# Variants of an antibody Fv against a CpXC domain-containing protein

The binder covers a charged helix, an arginine-bearing loop and the neighbouring strands of a CpXC domain-containing protein from Streptomycetaceae. All structures and binding outcomes here are predictions, with no experimental measurements behind them.

Target: MSVFPGVSRPVIPVLFKAACPQCRARFELGPAALRLAIGASRRTTFYSFTCPECGSAVRKPAGERIIELLTGGGVRTLRLHSTV

Starting Fv: VH: EVQLVESGGGLVQPGGSLRLSCAASGFTFDFSYMNWVRQAPGKGLEWVGEINIKLGGYTTHYAESVKGRFTISRDDSKNSLYLQMNSLKTEDTAVYYCARDDNGYDREGDYQDVRDPWGQGTTVTVSS VL: DIVMTQTPLSLSVTPGQPASISCKSSQSLPPIFGLDPLNWVLQKPGQSPQRLIYELSNRDSGVPDRFSGSGSGTDFTLKISRVEAEDVGVYYCMQDREGWTFGQGTKLEIK

Binder residues carry H: (heavy chain) or L: (light chain), and target residues have no prefix. Numbering is sequential along each chain. Each step mutates the template, the best design so far.

## 1. L:Phe33→Leu and L:Asp36→Thr

In CDR-L1, L:Phe33 rests against Phe46 and Arg59, while L:Asp36 grazes Arg43. Against the starting template, the pair likely wins on binding and is carried forward.

L:Leu33 keeps Phe46 and trades Arg59 for Pro61, a nonpolar patch that may suit leucine. L:Thr36 has no stable contact. L:Glu55 gains a salt bridge to Arg42, and L:Leu35 loses its backbone hydrogen bond to Arg43.

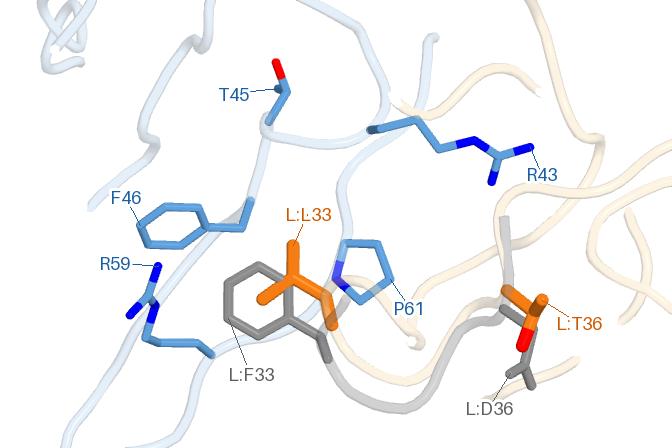
L:Phe33→Leu and L:Asp36→Thr near Arg43, Phe46, Arg59 and Pro61, with old side chains gray, new ones orange and target residues blue. Throughout, dashed lines are the polar contacts of just the one model drawn; the text counts only contacts that most of the models share.

## 2. H:Arg107→Leu and L:Asp96→Gln

H:Arg107 in CDR-H3 has no lasting contact in the template, and L:Asp96 in CDR-L3 forms a salt bridge with Arg43. Engineered into the template, the mutations tighten predicted binding, and both are kept.

H:Leu107 lies against Phe16, Ala18, Tyr47, Ile66, Leu69 and Leu70, and its backbone hydrogen-bonds to that of Ala19. L:Gln96 holds Arg43 through packing and a backbone hydrogen bond. Covering the hydrophobic patch plausibly helps, although neither mutation is tested alone.

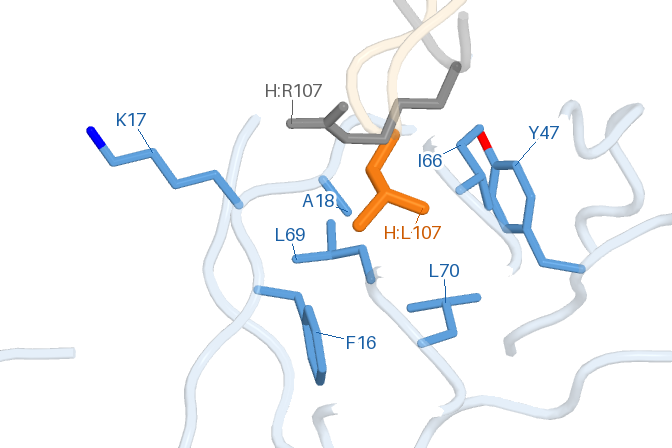
H:Arg107→Leu with Phe16, Ala18, Tyr47, Ile66, Leu69 and Leu70.

## 3. H:Thr28→His and H:Gly56→Thr

H:Thr28 in CDR-H1 hydrogen-bonds with Glu64 and Glu68, and H:Gly56 in CDR-H2 has a backbone hydrogen bond to Arg79. One would expect this variant to bind far more weakly than the template, which stays in place.

H:His28 preserves the threonine's contacts. H:Thr56 loses Arg79, while H:Asn52 loses its bond to Gly39 and H:Ile53 its packing on Ile38. A side chain at H:56 may distort the loop.

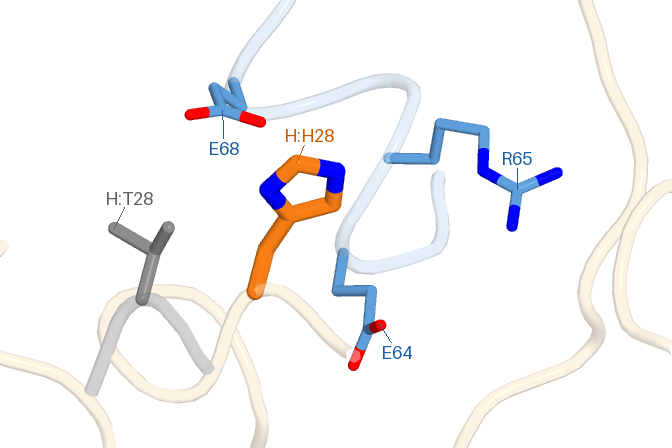
H:Thr28→His beside Glu64, Arg65 and Glu68.

## 4. H:Phe31→Leu and H:Asn103→Gln

H:Phe31 in CDR-H1 sits on the helix at Ile67 and Glu68, and H:Asn103 in CDR-H3 brushes Arg42, Pro61 and Gly63. The mutations leave the binder's modelled hold on the target tighter, and the variant becomes the template.

H:Leu31 adds Glu64 to the helix contacts. H:Gln103 hydrogen-bonds to Arg43 and, backbone to backbone, to Gly63. These gains, perhaps helped by glutamine's longer reach, appear to outweigh losses that include the salt bridge from H:Asp101 to Arg42.

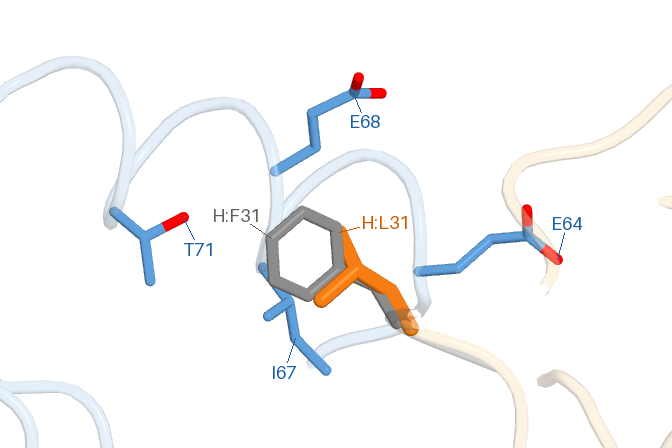
H:Phe31→Leu with Glu64, Ile67, Glu68 and Thr71.

## 5. H:Gly57→Asp and H:Tyr105→Trp

H:Gly57 in CDR-H2 just reaches Arg79, and H:Tyr105 in CDR-H3 covers Lys60 and Pro61. Modelling suggests that the mutated binder loses much of its affinity, so the template is unchanged.

H:Asp57 gains a salt bridge to Arg79, and H:Trp105 keeps the tyrosine's contacts. The contacts do not explain the loss.

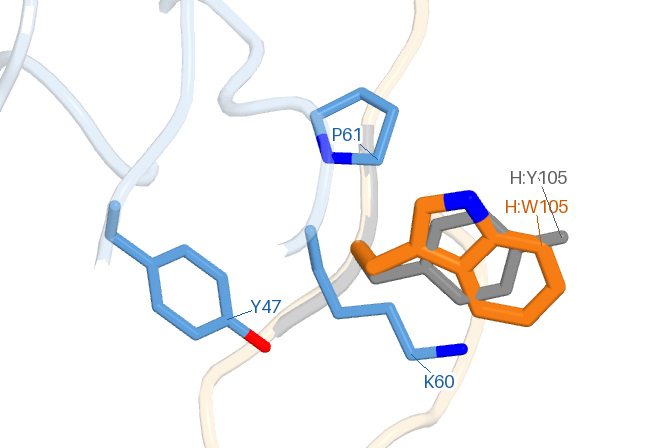
H:Tyr105→Trp near Tyr47, Lys60 and Pro61.

## 6. H:Ser32→Tyr and H:Glu108→Tyr

H:Ser32 in CDR-H1 hydrogen-bonds to Glu64. H:Glu108 in CDR-H3 lies on Lys17 and Ala18 and forms a salt bridge with Arg26. Predicted binding worsens sharply, and the pair is dropped.

No reliable complex emerges. The rings may be too bulky for these sites, and tyrosine lacks the charge that pairs with Arg26.

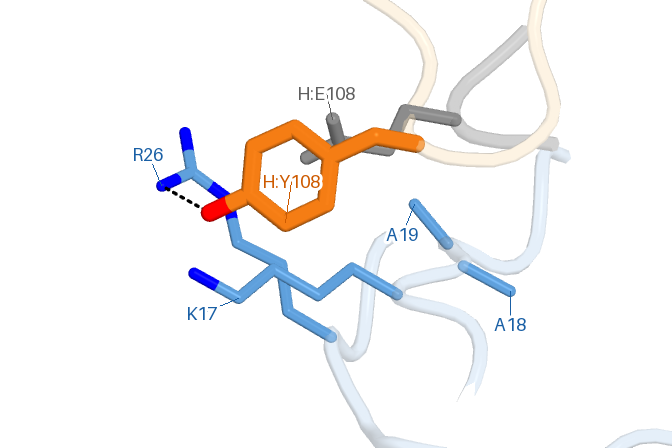
H:Glu108→Tyr with Lys17, Ala18, Ala19 and Arg26.

## 7. H:Asp102→Ser and H:Gly104→Val

In CDR-H3, H:Asp102 lies against Gly63 and Glu64 and hydrogen-bonds to the Glu64 backbone, despite their like charges. H:Gly104 skims Pro61, Ala62 and Gly63. Against the template, the pair likely loses heavily on binding and is not kept.

The variant cannot be placed with confidence. Any relief of charge repulsion may be outweighed by a lost hydrogen bond or by valine crowding the target loop.

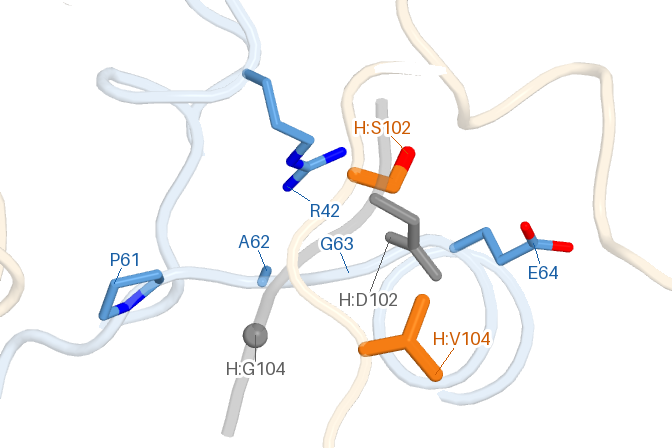
H:Asp102→Ser and H:Gly104→Val, laid onto the template's pose, near Pro61, Ala62, Gly63 and Glu64.

## 8. H:Thr59→Glu and H:Gly104→Ile

H:Thr59 in CDR-H2 has no persistent target contact, and H:Gly104 lightly touches Pro61 through Gly63. Built into the template, the mutations greatly loosen computed binding and are discarded.

The pose is uncertain. A second branched residue at H:104 accompanies a loss, suggesting a need for glycine's small size or flexibility.

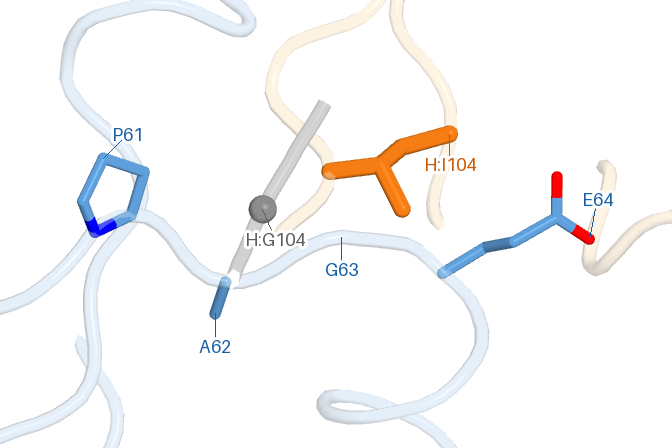
H:Gly104→Ile, laid onto the template's pose, beside Pro61 through Glu64.

## 9. H:Asp102→Arg and L:Gln96→Asp

H:Asp102 contacts Gly63 and Glu64, while L:Gln96, here returned to its starting residue, hydrogen-bonds to Arg43. One would expect much weaker binding than with the template, which is retained.

H:Arg102 only grazes Arg42 and does not pair with Glu64. L:Asp96 stays on Arg43 and forms a salt bridge with Arg42, but H:Gln103 loses its bond to Arg43. Fit against the target backbone may matter more at H:102 than a charge opposite to Glu64.

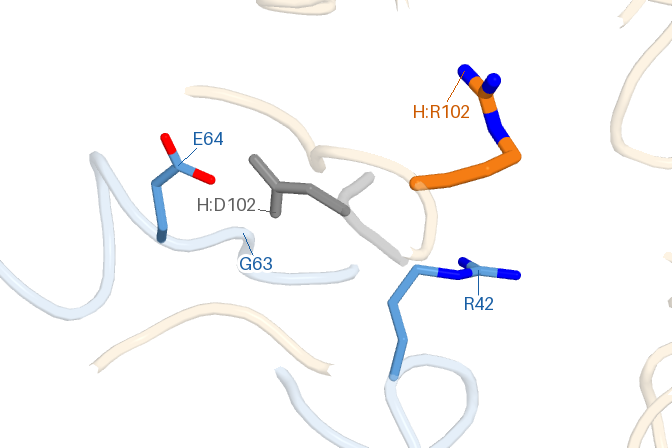
H:Asp102→Arg with Arg42, Gly63 and Glu64.

## 10. H:Arg100→Lys and H:Asp106→Ile

In CDR-H3, H:Arg100 forms a salt bridge with Glu64, and H:Asp106 has a backbone hydrogen bond to Tyr47. The mutations leave the predicted hold far looser, and the template stands.

The model yields no dependable contacts. Lysine keeps the charge but may miss arginine's geometry, and isoleucine may alter the loop's shape.

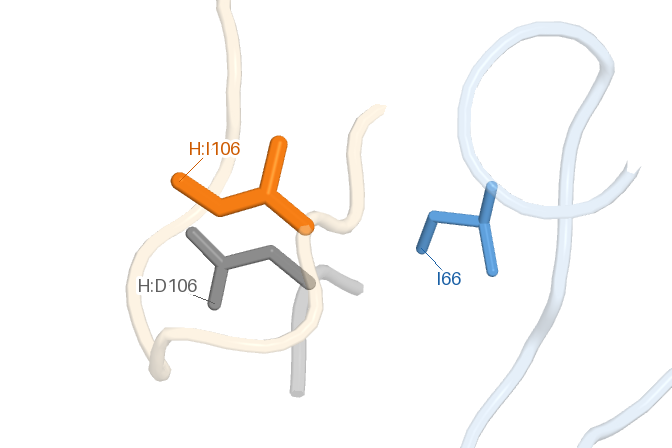
H:Asp106→Ile near Ile66.

## 11. H:Leu31→Lys and H:Arg100→Asn

H:Leu31 rests on Glu64, Ile67 and Glu68, and H:Arg100 pairs with Glu64. Modelling suggests a large loss of affinity, and neither mutation is kept.

The binding mode is unresolved. Asparagine cannot form the salt bridge, and lysine may sit poorly against nonpolar Ile67 despite the nearby glutamates.

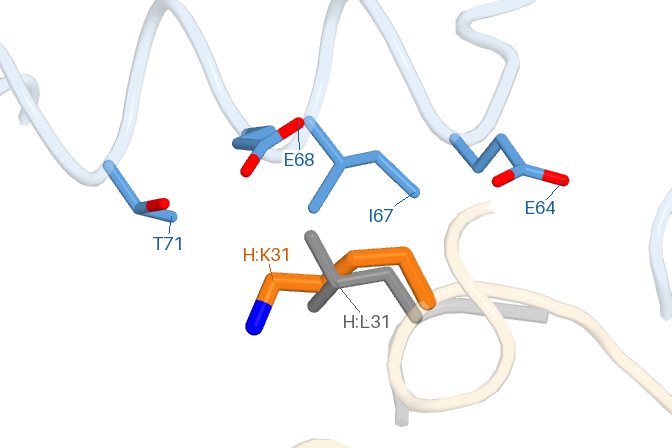
H:Leu31→Lys, laid onto the template's pose, with Glu64, Ile67, Glu68 and Thr71.

## 12. H:Thr28→Asn and H:Gly109→Trp

H:Thr28 has a backbone hydrogen bond to Glu64, and H:Gly109 in CDR-H3 brushes Tyr47. Computed binding worsens greatly, so the template remains.

H:Asn28 keeps the bond, and H:Trp109 reaches Lys17. However, H:Ser32 loses its bond to Glu64, H:Tyr105 its packing on Lys60, and H:Leu107 its packing on Leu34. The large indole may displace CDR-H3.

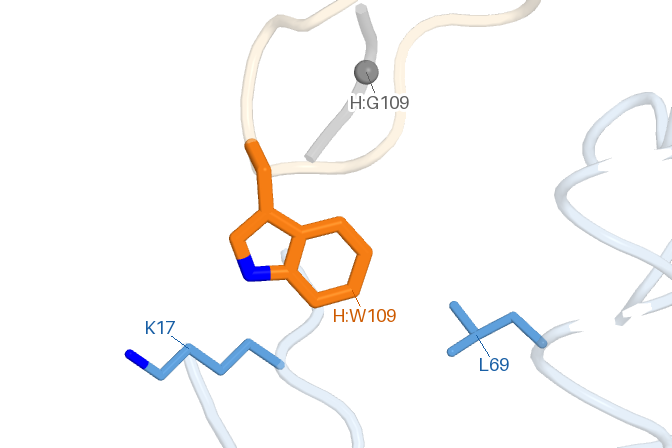
H:Gly109→Trp near Lys17 and Leu69, with the template laid onto the variant's pose.

## 13. H:Gly56→Ala and H:Asp106→Thr

H:Gly56 now lightly touches Ile38 and Arg79, and H:Asp106 has its backbone bond to Tyr47. Against the template, the pair likely loses by a wide margin and is set aside.

H:Ala56 and H:Thr106 make only marginal contacts. The Tyr47 bond disappears, as do those from H:Asn52 to Gly39 and H:Gln103 to Arg43. The Gly39 loss repeats step 3, suggesting that even a methyl group disturbs CDR-H2.

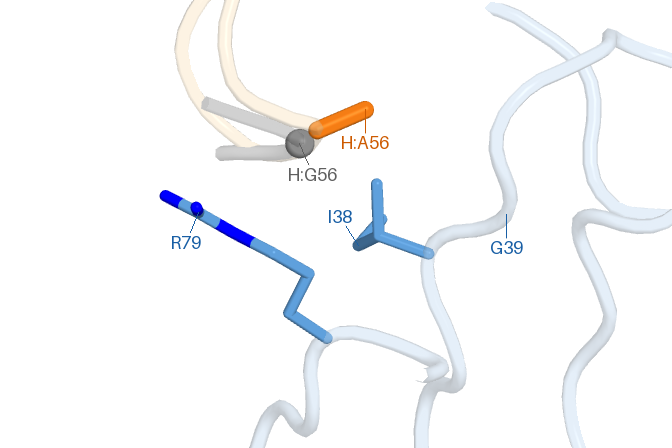
H:Gly56→Ala with Ile38, Gly39 and Arg79.

## 14. H:Leu31→Tyr and H:Asn52→Tyr

H:Leu31 lies on the target helix, and H:Asn52 in CDR-H2 hydrogen-bonds to the Gly39 backbone. Introduced into the template, the mutations severely loosen predicted binding and are not adopted.

No trustworthy pose results. Tyrosine may crowd the helix at H:31 or be too long to reproduce the bond at H:52.

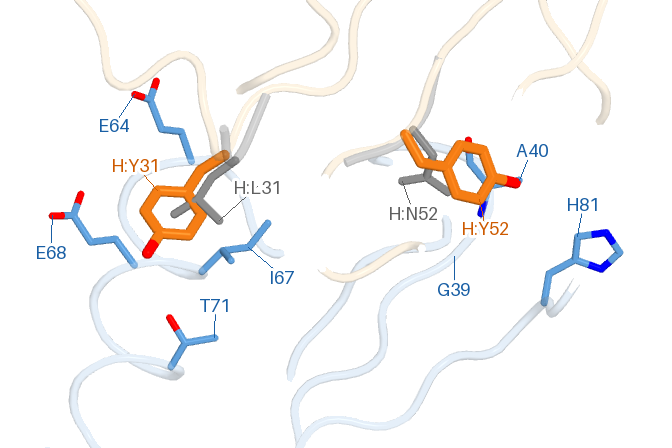
H:Leu31→Tyr and H:Asn52→Tyr near Gly39, Ala40, Glu64, Ile67 and Glu68.

## 15. H:Gly56→Leu and H:Asp106→Ser

H:Gly56 borders Ile38 and Arg79, and H:Asp106 bonds to Tyr47. One would expect this variant to bind far more weakly, and the template is kept.

Its placement is too uncertain to assign contacts. The result agrees with the other substitutions at both positions, either of which may help set loop shape.

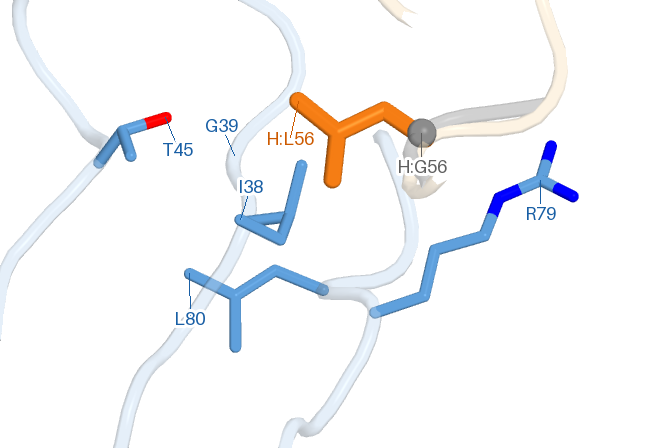
H:Gly56→Leu, laid onto the template's pose, with Ile38, Gly39, Thr45 and Arg79.

## Final design and target preferences

The best design is the step 4 variant, which has a confidently modelled interface and is predicted to bind far better than the start. It carries H:Phe31→Leu, H:Asn103→Gln, H:Arg107→Leu, L:Phe33→Leu, L:Asp36→Thr and L:Asp96→Gln.

Final Fv: VH: EVQLVESGGGLVQPGGSLRLSCAASGFTFDLSYMNWVRQAPGKGLEWVGEINIKLGGYTTHYAESVKGRFTISRDDSKNSLYLQMNSLKTEDTAVYYCARDDQGYDLEGDYQDVRDPWGQGTTVTVSS VL: DIVMTQTPLSLSVTPGQPASISCKSSQSLPPILGLTPLNWVLQKPGQSPQRLIYELSNRDSGVPDRFSGSGSGTDFTLKISRVEAEDVGVYYCMQQREGWTFGQGTKLEIK

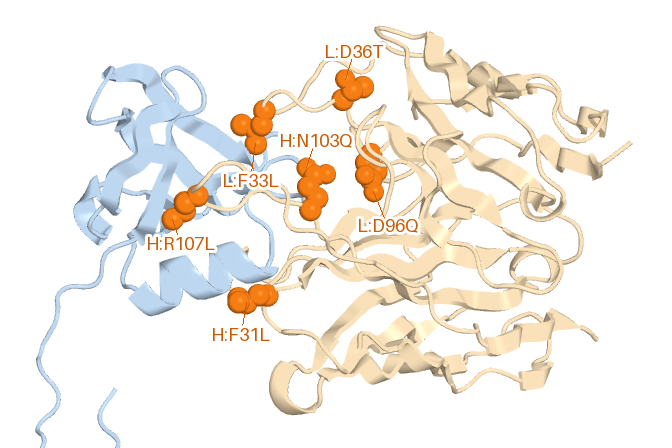
The final complex, with the target pale blue, the binder pale orange and side chains that differ from the start as orange spheres.

Because every step pairs mutations, preferences at single positions are inferences. The predictions favor leucine for packing: H:107 on Phe16, Ala18, Leu34 and Tyr47, H:31 on the helix at Ile67, and L:33 on Phe46 and Pro61. They favor well-placed polar partners elsewhere. H:Arg100, H:Ser32 and H:Asp102 engage Glu64, while H:Gln103, L:Gln96, H:Asp101 and L:Glu55 surround Arg43. H:Tyr33 and H:Asn52 bond to the Gly39 backbone, and H:Glu108 pairs with Arg26.

The predictions also favor keeping glycine at H:56 and H:104 and aspartate at H:106. They disfavor aromatic rings in place of small or polar interface residues, and charge changes made solely to complement a nearby target side chain.